# Mutating an antibody Fv against the acetolactate synthase II small subunit

The target is the acetolactate synthase II small subunit from Gammaproteobacteria.

Target sequence: MRYQFEMTLRRAEGALVRVLGTTERRGFRPLTFEGAAGEDDDRWSLRMTVEGDRAASALQGQLAKLYDCLSVEVQPCR

Starting Fv, with heavy (HC) and light (LC) chains each numbered sequentially: VH: QVQLVQSGAEVKKPGASVKVSCKASGYTFTLYGIHWVRQAPGQGLEWMGYIYIGSGDTKYNEKFKGKATMTSDTSASTAYMELSSLRSDDTAVYYCARDDFGDPRILEYWGQGTTVTVSS VL: DIVMTQSPSTLSASVGDRVTITCKASQSIDDNLAWYQQKPGKAPKLLISDASTLESGVPSRFSGSGSGTEFTLTISSLQPDDFATYFCQQTDTTPLTFGQGTKLEIK

Co-folded model of the target and the binder:
Amino acid sequence: MRYQFEMTLRRAEGALVRVLGTTERRGFRPLTFEGAAGEDDDRWSLRMTVEGDRAASALQGQLAKLYDCLSVEVQPCR
Amino acid sequence: QVQLVQSGAEVKKPGASVKVSCKASGYTFTLYGIHWVRQAPGQGLEWMGYIYIGSGDTKYNEKFKGKATMTSDTSASTAYMELSSLRSDDTAVYYCARDDFGDPRILEYWGQGTTVTVSS
Amino acid sequence: DIVMTQSPSTLSASVGDRVTITCKASQSIDDNLAWYQQKPGKAPKLLISDASTLESGVPSRFSGSGSGTEFTLTISSLQPDDFATYFCQQTDTTPLTFGQGTKLEIK
């Protein structure tokens, strides 16, 4: 199954690396990872597509715990 | 190589304050949270709260709000917890612990503990 | 708050025995469960995270299983070094909460 995650992060050292590390640790494979500084200079806006056999809510819950995560939303792909 | 070294044992009278230190080494201090966990004599473990070093944000277990204050000094790679208005039931071992990079609610490395004894 | 309940509170066993410790959560925590070992006068040591992931340097005789509300820690063949107190901890929701502990004693 493929899922698209949309996240807003506080712009801080380690924030982006932690998202990818958490994704792989939970058994999901990142397929695309696209990010830019948001309109607010202190935030990252991210879109990530992943593939995995576990429910998307499992990854969503883990990403939501991260210190620098301000929001996380998920949609199934295709 | 990750190491957390806490300050030594303290004996205090009721009403006093104590400040316990937790000096971190072997990792990038600002990337992690430092949690504090209490263990009263013969009892289990009780989570008190954390400080996320990167932002200075704190979260307290409601039970310890007003009792505990968590701070850090990034230039010294040291976290602190101050306990105010000490009572005899504050007698315990207080641990600091560093969380996991990918899950800030897993307590991966622990300090050796600091015994605080409150007696008249 | 999520209440974590361990059983048994005390377990007597001999070297070579297989032992199982159970931890129940008051609500579903998925696989958000850690196990710690604590010896007298020492800090807790993380053994298992995410219910079943063995931490680096922890002997393979330790294993964890479970999801939702019921979890187990198993030691397949007890060694003298394993006599200690064991705590589960839910990693799902703050405040973080621990089980009351299981003391594993030599028979």

Every complex here is modeled, and every binding outcome is a prediction rather than a measurement.

## Design 1: HC p.Asp99Trp

Q: HC Asp99 in CDR-H3 rests against target Tyr67 and hydrogen-bonds to it. What happens with tryptophan here?

A: Predicted affinity decreases sharply, so the starting Fv remains the reference, the best design so far. Tryptophan touches target Tyr67 without the hydrogen bond, and the pose shifts. HC His35 loses its bond to that tyrosine, and HC Tyr52 lets go of target Asp68. The large ring probably does not fit.

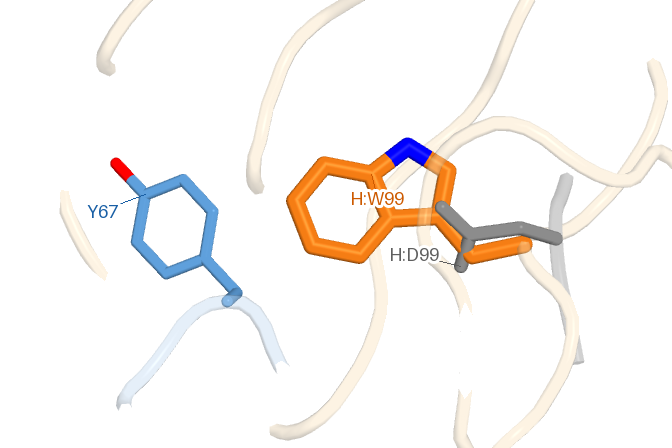
HC p.Asp99Trp beside target Tyr67, with the old side chain gray, the new one orange and the target blue. The close-ups each come from a single predicted structure, whose polar contacts are dashed; the discussion ignores those that don't recur across predictions.

## Design 2: HC p.Arg105Tyr

Q: In CDR-H3, HC Arg105 lies against target Lys65, which is also positively charged. How does tyrosine compare?

A: It is predicted to strengthen binding and joins the reference. Tyrosine keeps the contact with target Lys65, although LC Asn32 loses its hydrogen bond to that lysine. Relief of charge repulsion likely explains the gain.

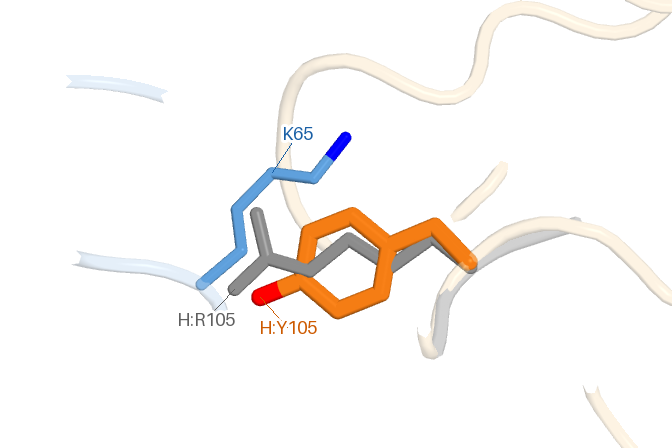
HC p.Arg105Tyr beside target Lys65.

## Design 3: HC p.Ser55Lys

Q: HC Ser55 in CDR-H2 only grazes target Arg10. What does lysine do?

A: Predicted affinity increases, and the mutation is carried forward. Lysine lies along target Arg10 and Ala12 and hydrogen-bonds to the backbone of target Arg11. Its reach apparently outweighs any cost of placing a positive charge near arginine.

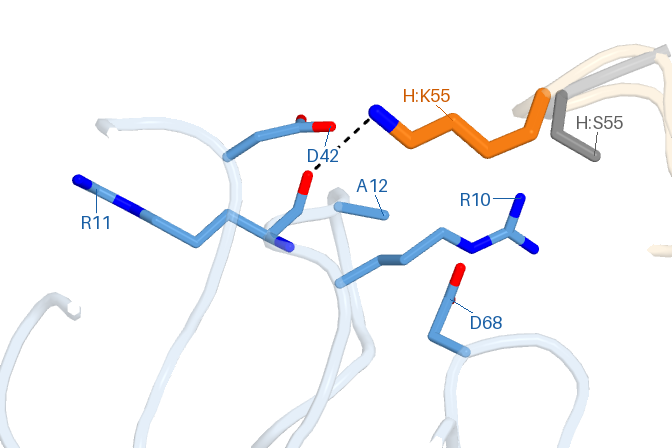
HC p.Ser55Lys with target Arg10, Arg11 and Ala12.

## Design 4: HC p.Gly33Asn

Q: HC Gly33 in CDR-H1 makes marginal contact with target Tyr67. What if it becomes asparagine?

A: The predicted effect is negative, and glycine stays. Asparagine finds no steady partner. Contacts appear elsewhere, but target Tyr67 loses its hydrogen bond with HC His35 and its packing with HC Tyr50, suggesting that a side chain crowds this site.

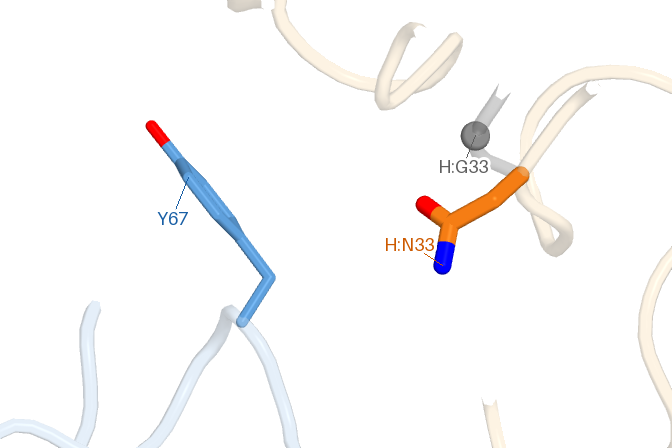
HC p.Gly33Asn near target Tyr67.

## Design 5: HC p.Pro104Gly

Q: HC Pro104 in CDR-H3 nestles against target Lys65, Leu66 and Tyr67. How does glycine fare?

A: The mutation is predicted to destabilize the complex and is dropped. Glycine only brushes target Tyr67, whose hydrogen bond with HC His35 disappears. Proline probably supplies both a packing surface and a constraint on loop shape.

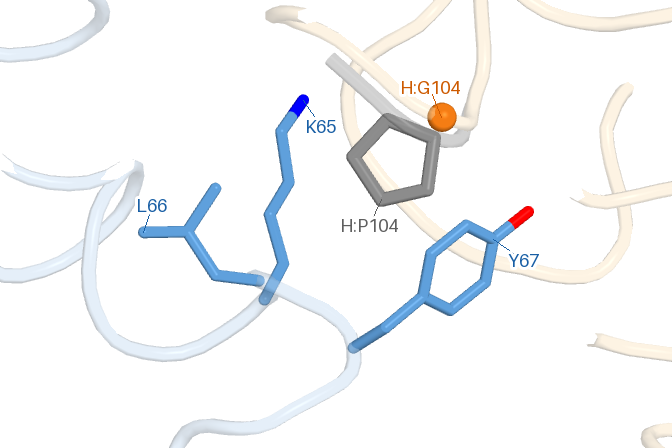
HC p.Pro104Gly with target Lys65, Leu66 and Tyr67.

## Design 6: HC p.Pro104Tyr

Q: What if tyrosine takes the place of HC Pro104 against target Lys65, Leu66 and Tyr67?

A: Predicted affinity decreases greatly, so proline remains. Tyrosine keeps those contacts, reaches target Arg18 and hydrogen-bonds to the backbone of target Tyr67. Yet HC His35 again loses its bond. The added contacts seem unable to make up for disturbing the fit that proline provides.

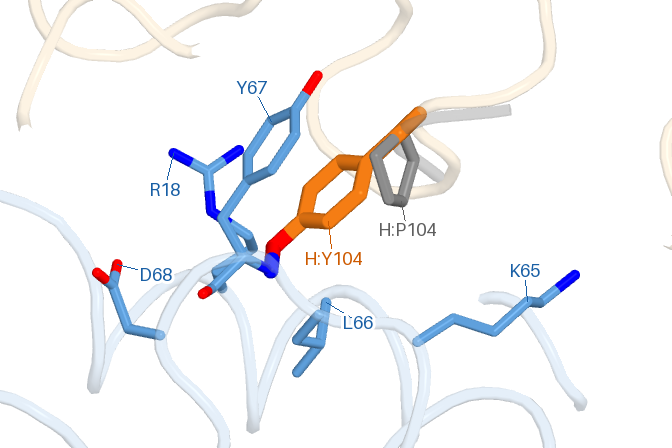
HC p.Pro104Tyr with target Arg18, Lys65, Leu66 and Tyr67.

## Design 7: HC p.His35Asp

Q: HC His35 in CDR-H1 hydrogen-bonds to target Tyr67. What follows from a change to aspartate?

A: It is predicted to weaken binding severely and is not kept. Aspartate has no lasting target contact, and target Tyr67 parts from HC Tyr50 and bonds to HC Asp57. The new side chain is probably too short, and its charge may be costly here.

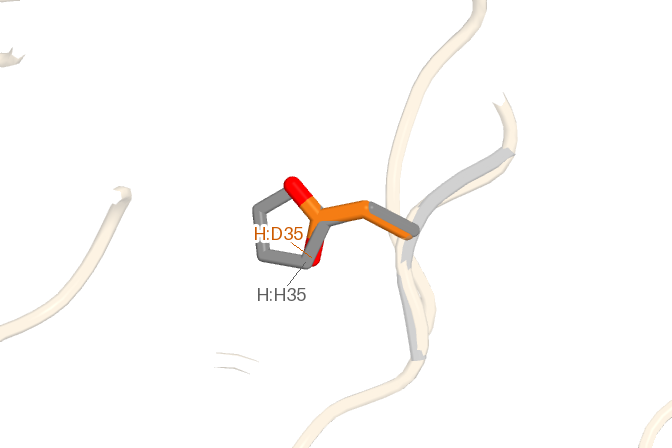
HC p.His35Asp, with the old binder laid onto the new pose and no target residue close enough to draw.

## Design 8: HC p.Tyr52Gln

Q: HC Tyr52 in CDR-H2 leans on target Tyr67 and Asp68, hydrogen-bonding to the latter. How does glutamine compare?

A: The predicted effect is strongly negative, and the reference stands. Glutamine still meets target Tyr67 but loses both interactions with target Asp68. It can form hydrogen bonds, but presumably lacks the ring's reach and rigid surface.

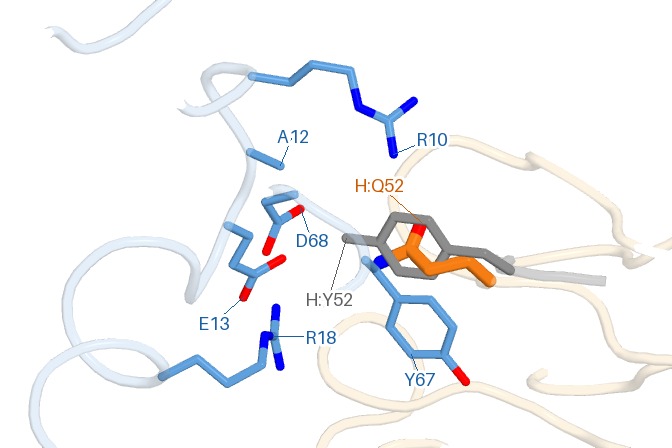
HC p.Tyr52Gln among target residues including Tyr67 and Asp68.

## Design 9: HC p.Gly33Leu

Q: HC Gly33 just skims target Tyr67. What does hydrophobic leucine do in its place?

A: Predicted affinity decreases steeply, and glycine is retained. Like asparagine, leucine makes no stable target contact and costs HC His35 its bond to target Tyr67. Similar losses with polar and nonpolar side chains point to a shortage of space.

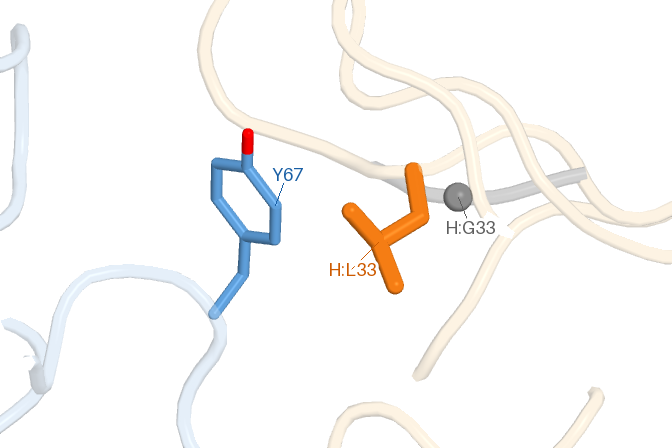
HC p.Gly33Leu near target Tyr67.

## Design 10: HC p.Tyr52Asp

Q: HC Tyr52 spans target Tyr67 and Asp68. What happens when it becomes aspartate?

A: This is predicted to destabilize the complex greatly, so tyrosine stays. Aspartate touches target Tyr67 and forms a salt bridge with target Arg10, but no longer engages target Asp68. HC Lys55 also loses its hold on target Arg11 and Ala12. The salt bridge appears to be worth less than what it replaces.

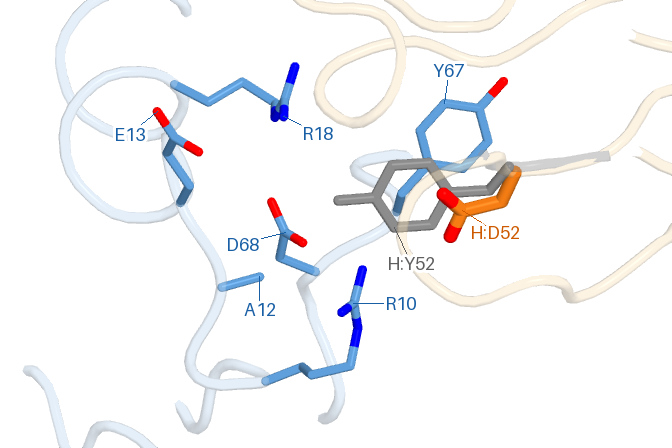
HC p.Tyr52Asp with target Arg10, Ala12, Tyr67 and Asp68.

## Design 11: LC p.Asp92Trp

Q: LC Asp92 in CDR-L3 has only glancing contact with target Lys65. What is the effect of tryptophan?

A: Predicted affinity is about the same, and the reference is unchanged. Tryptophan merely brushes target Gln62 and Lys65, while LC Asn32 regains its bond to that lysine. The position seems too peripheral to matter much.

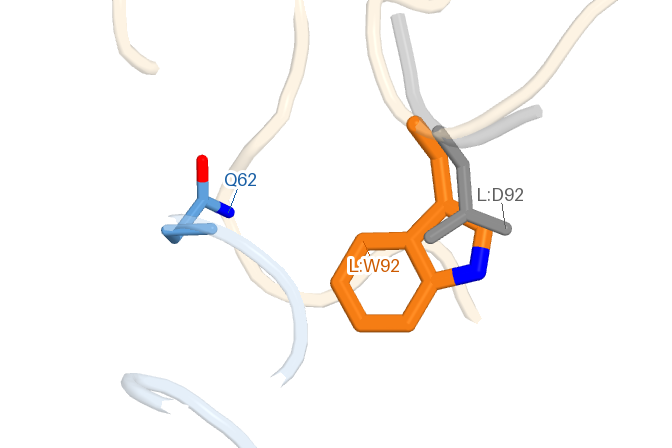
LC p.Asp92Trp near target Gln62.

## Design 12: HC p.Gly102Leu

Q: HC Gly102 in CDR-H3 hydrogen-bonds through its backbone to target Thr22. What if it becomes leucine?

A: The mutation is predicted to stabilize the complex and enters the reference. The backbone bond survives, and leucine settles against Arg18, Gly21 and Arg25 on a target helix. It likely fills space beside that glycine and covers the arginines' nonpolar stems, outweighing the loss of the salt bridge between LC Asp50 and target Arg25.

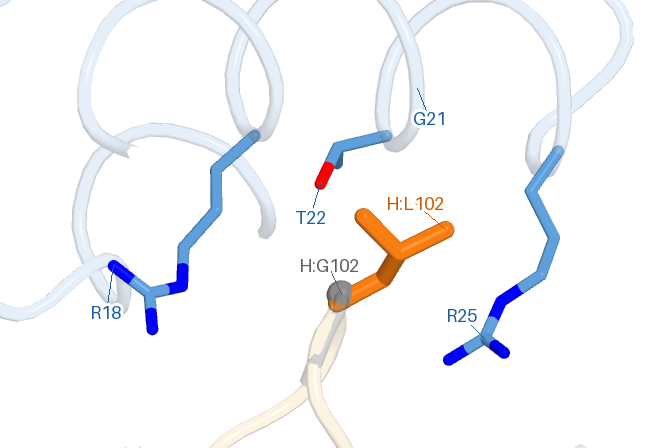
HC p.Gly102Leu with target Arg18, Gly21, Thr22 and Arg25.

## Design 13: HC p.Tyr52Leu

Q: HC Tyr52 contacts target Tyr67 and bonds to target Asp68. How does leucine fare there?

A: Predicted affinity decreases, and the mutation is set aside. Leucine retains only the contact with target Tyr67, and HC Lys55 slips from target Arg11 and Ala12. As with glutamine and aspartate, losing target Asp68 is a likely cause.

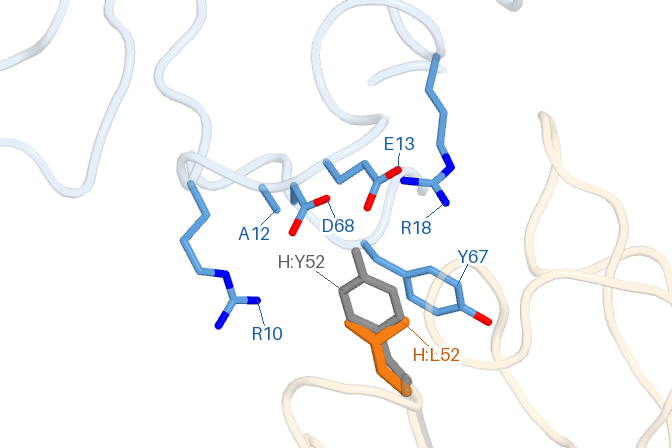
HC p.Tyr52Leu with target Ala12, Tyr67 and Asp68.

## Design 14: HC p.Asp100Asn

Q: HC Asp100 in CDR-H3 forms a salt bridge with target Arg25. What does neutral asparagine do?

A: The predicted effect is roughly neutral, so aspartate remains. Asparagine hydrogen-bonds to target Arg25, and LC Asp50 recovers its salt bridge to the same arginine, which may compensate.

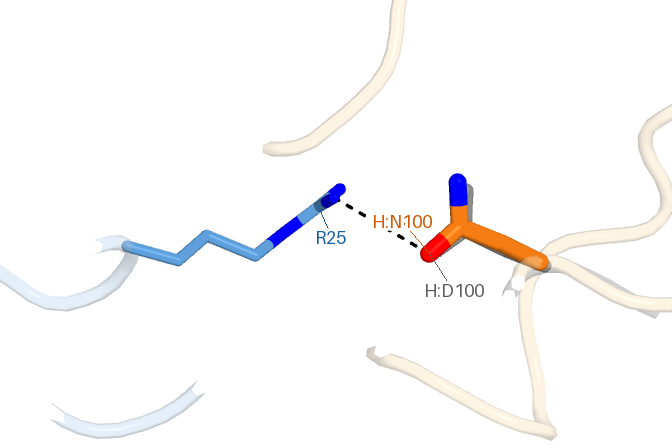
HC p.Asp100Asn beside target Arg25.

## Design 15: HC p.Lys55Tyr

Q: HC Lys55 touches target Arg10 and Ala12 and bonds to the backbone of target Arg11. How does tyrosine compare?

A: Predicted affinity hardly moves, and lysine is kept. Tyrosine gives up the backbone bond, contacts target Arg10, Ala12, Tyr67 and Asp68, and hydrogen-bonds to that aspartate. HC Tyr52 loses target Asp68 in turn, so gains and losses probably cancel.

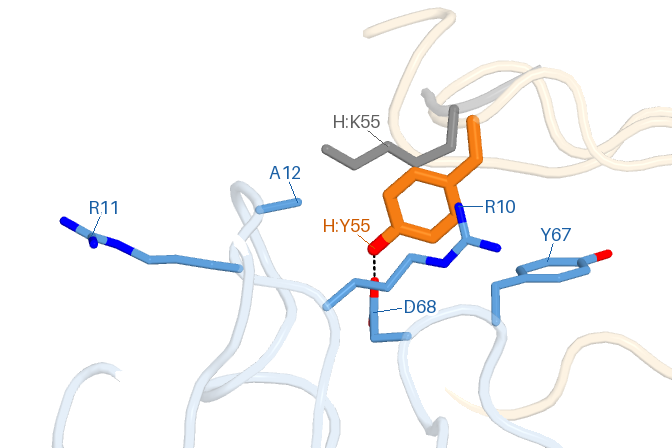
HC p.Lys55Tyr with target Arg10, Arg11, Ala12, Tyr67 and Asp68.

## The final design: HC p.Ser55Lys, p.Gly102Leu and p.Arg105Tyr

Design 12 is the best overall. Together, its three mutations are predicted to strengthen binding greatly over the starting Fv, and its interface is modeled with confidence.

Final sequence: VH: QVQLVQSGAEVKKPGASVKVSCKASGYTFTLYGIHWVRQAPGQGLEWMGYIYIGKGDTKYNEKFKGKATMTSDTSASTAYMELSSLRSDDTAVYYCARDDFLDPYILEYWGQGTTVTVSS VL: DIVMTQSPSTLSASVGDRVTITCKASQSIDDNLAWYQQKPGKAPKLLISDASTLESGVPSRFSGSGSGTEFTLTISSLQPDDFATYFCQQTDTTPLTFGQGTKLEIK

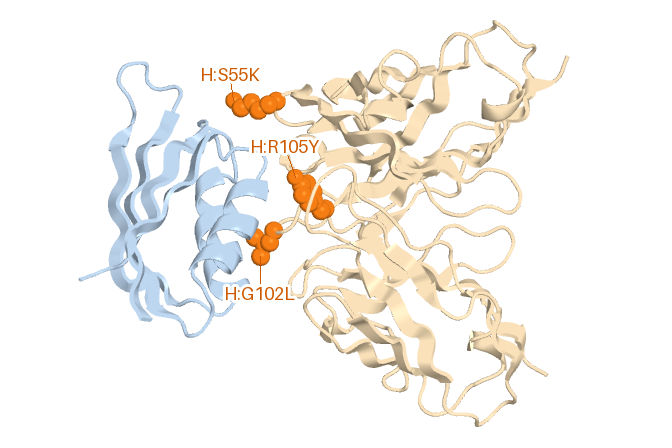
The final complex, with the target pale blue, the binder pale orange and the mutated side chains as orange spheres.

## What the predictions favor

The predictions favor preserving the site around target Tyr67. HC His35 and Asp99 supply hydrogen bonds, HC Tyr50 and compact Pro104 supply packing, HC Tyr52 reaches across to target Asp68, and HC Gly33 appears to leave needed room.

Beyond that site, they favor a long side chain, lysine or tyrosine, at HC position 55, leucine at HC 102 against the target helix, and neutral tyrosine over arginine at HC 105 beside target Lys65. Binder aspartates pair with the target's basic residues, although HC 100 tolerates asparagine.

They disfavor added bulk at HC 33, 99 or 104, glycine at HC 104, aspartate at HC 35, and smaller replacements for HC Tyr52. In these models, new contacts do not repay disruption of the site around target Tyr67.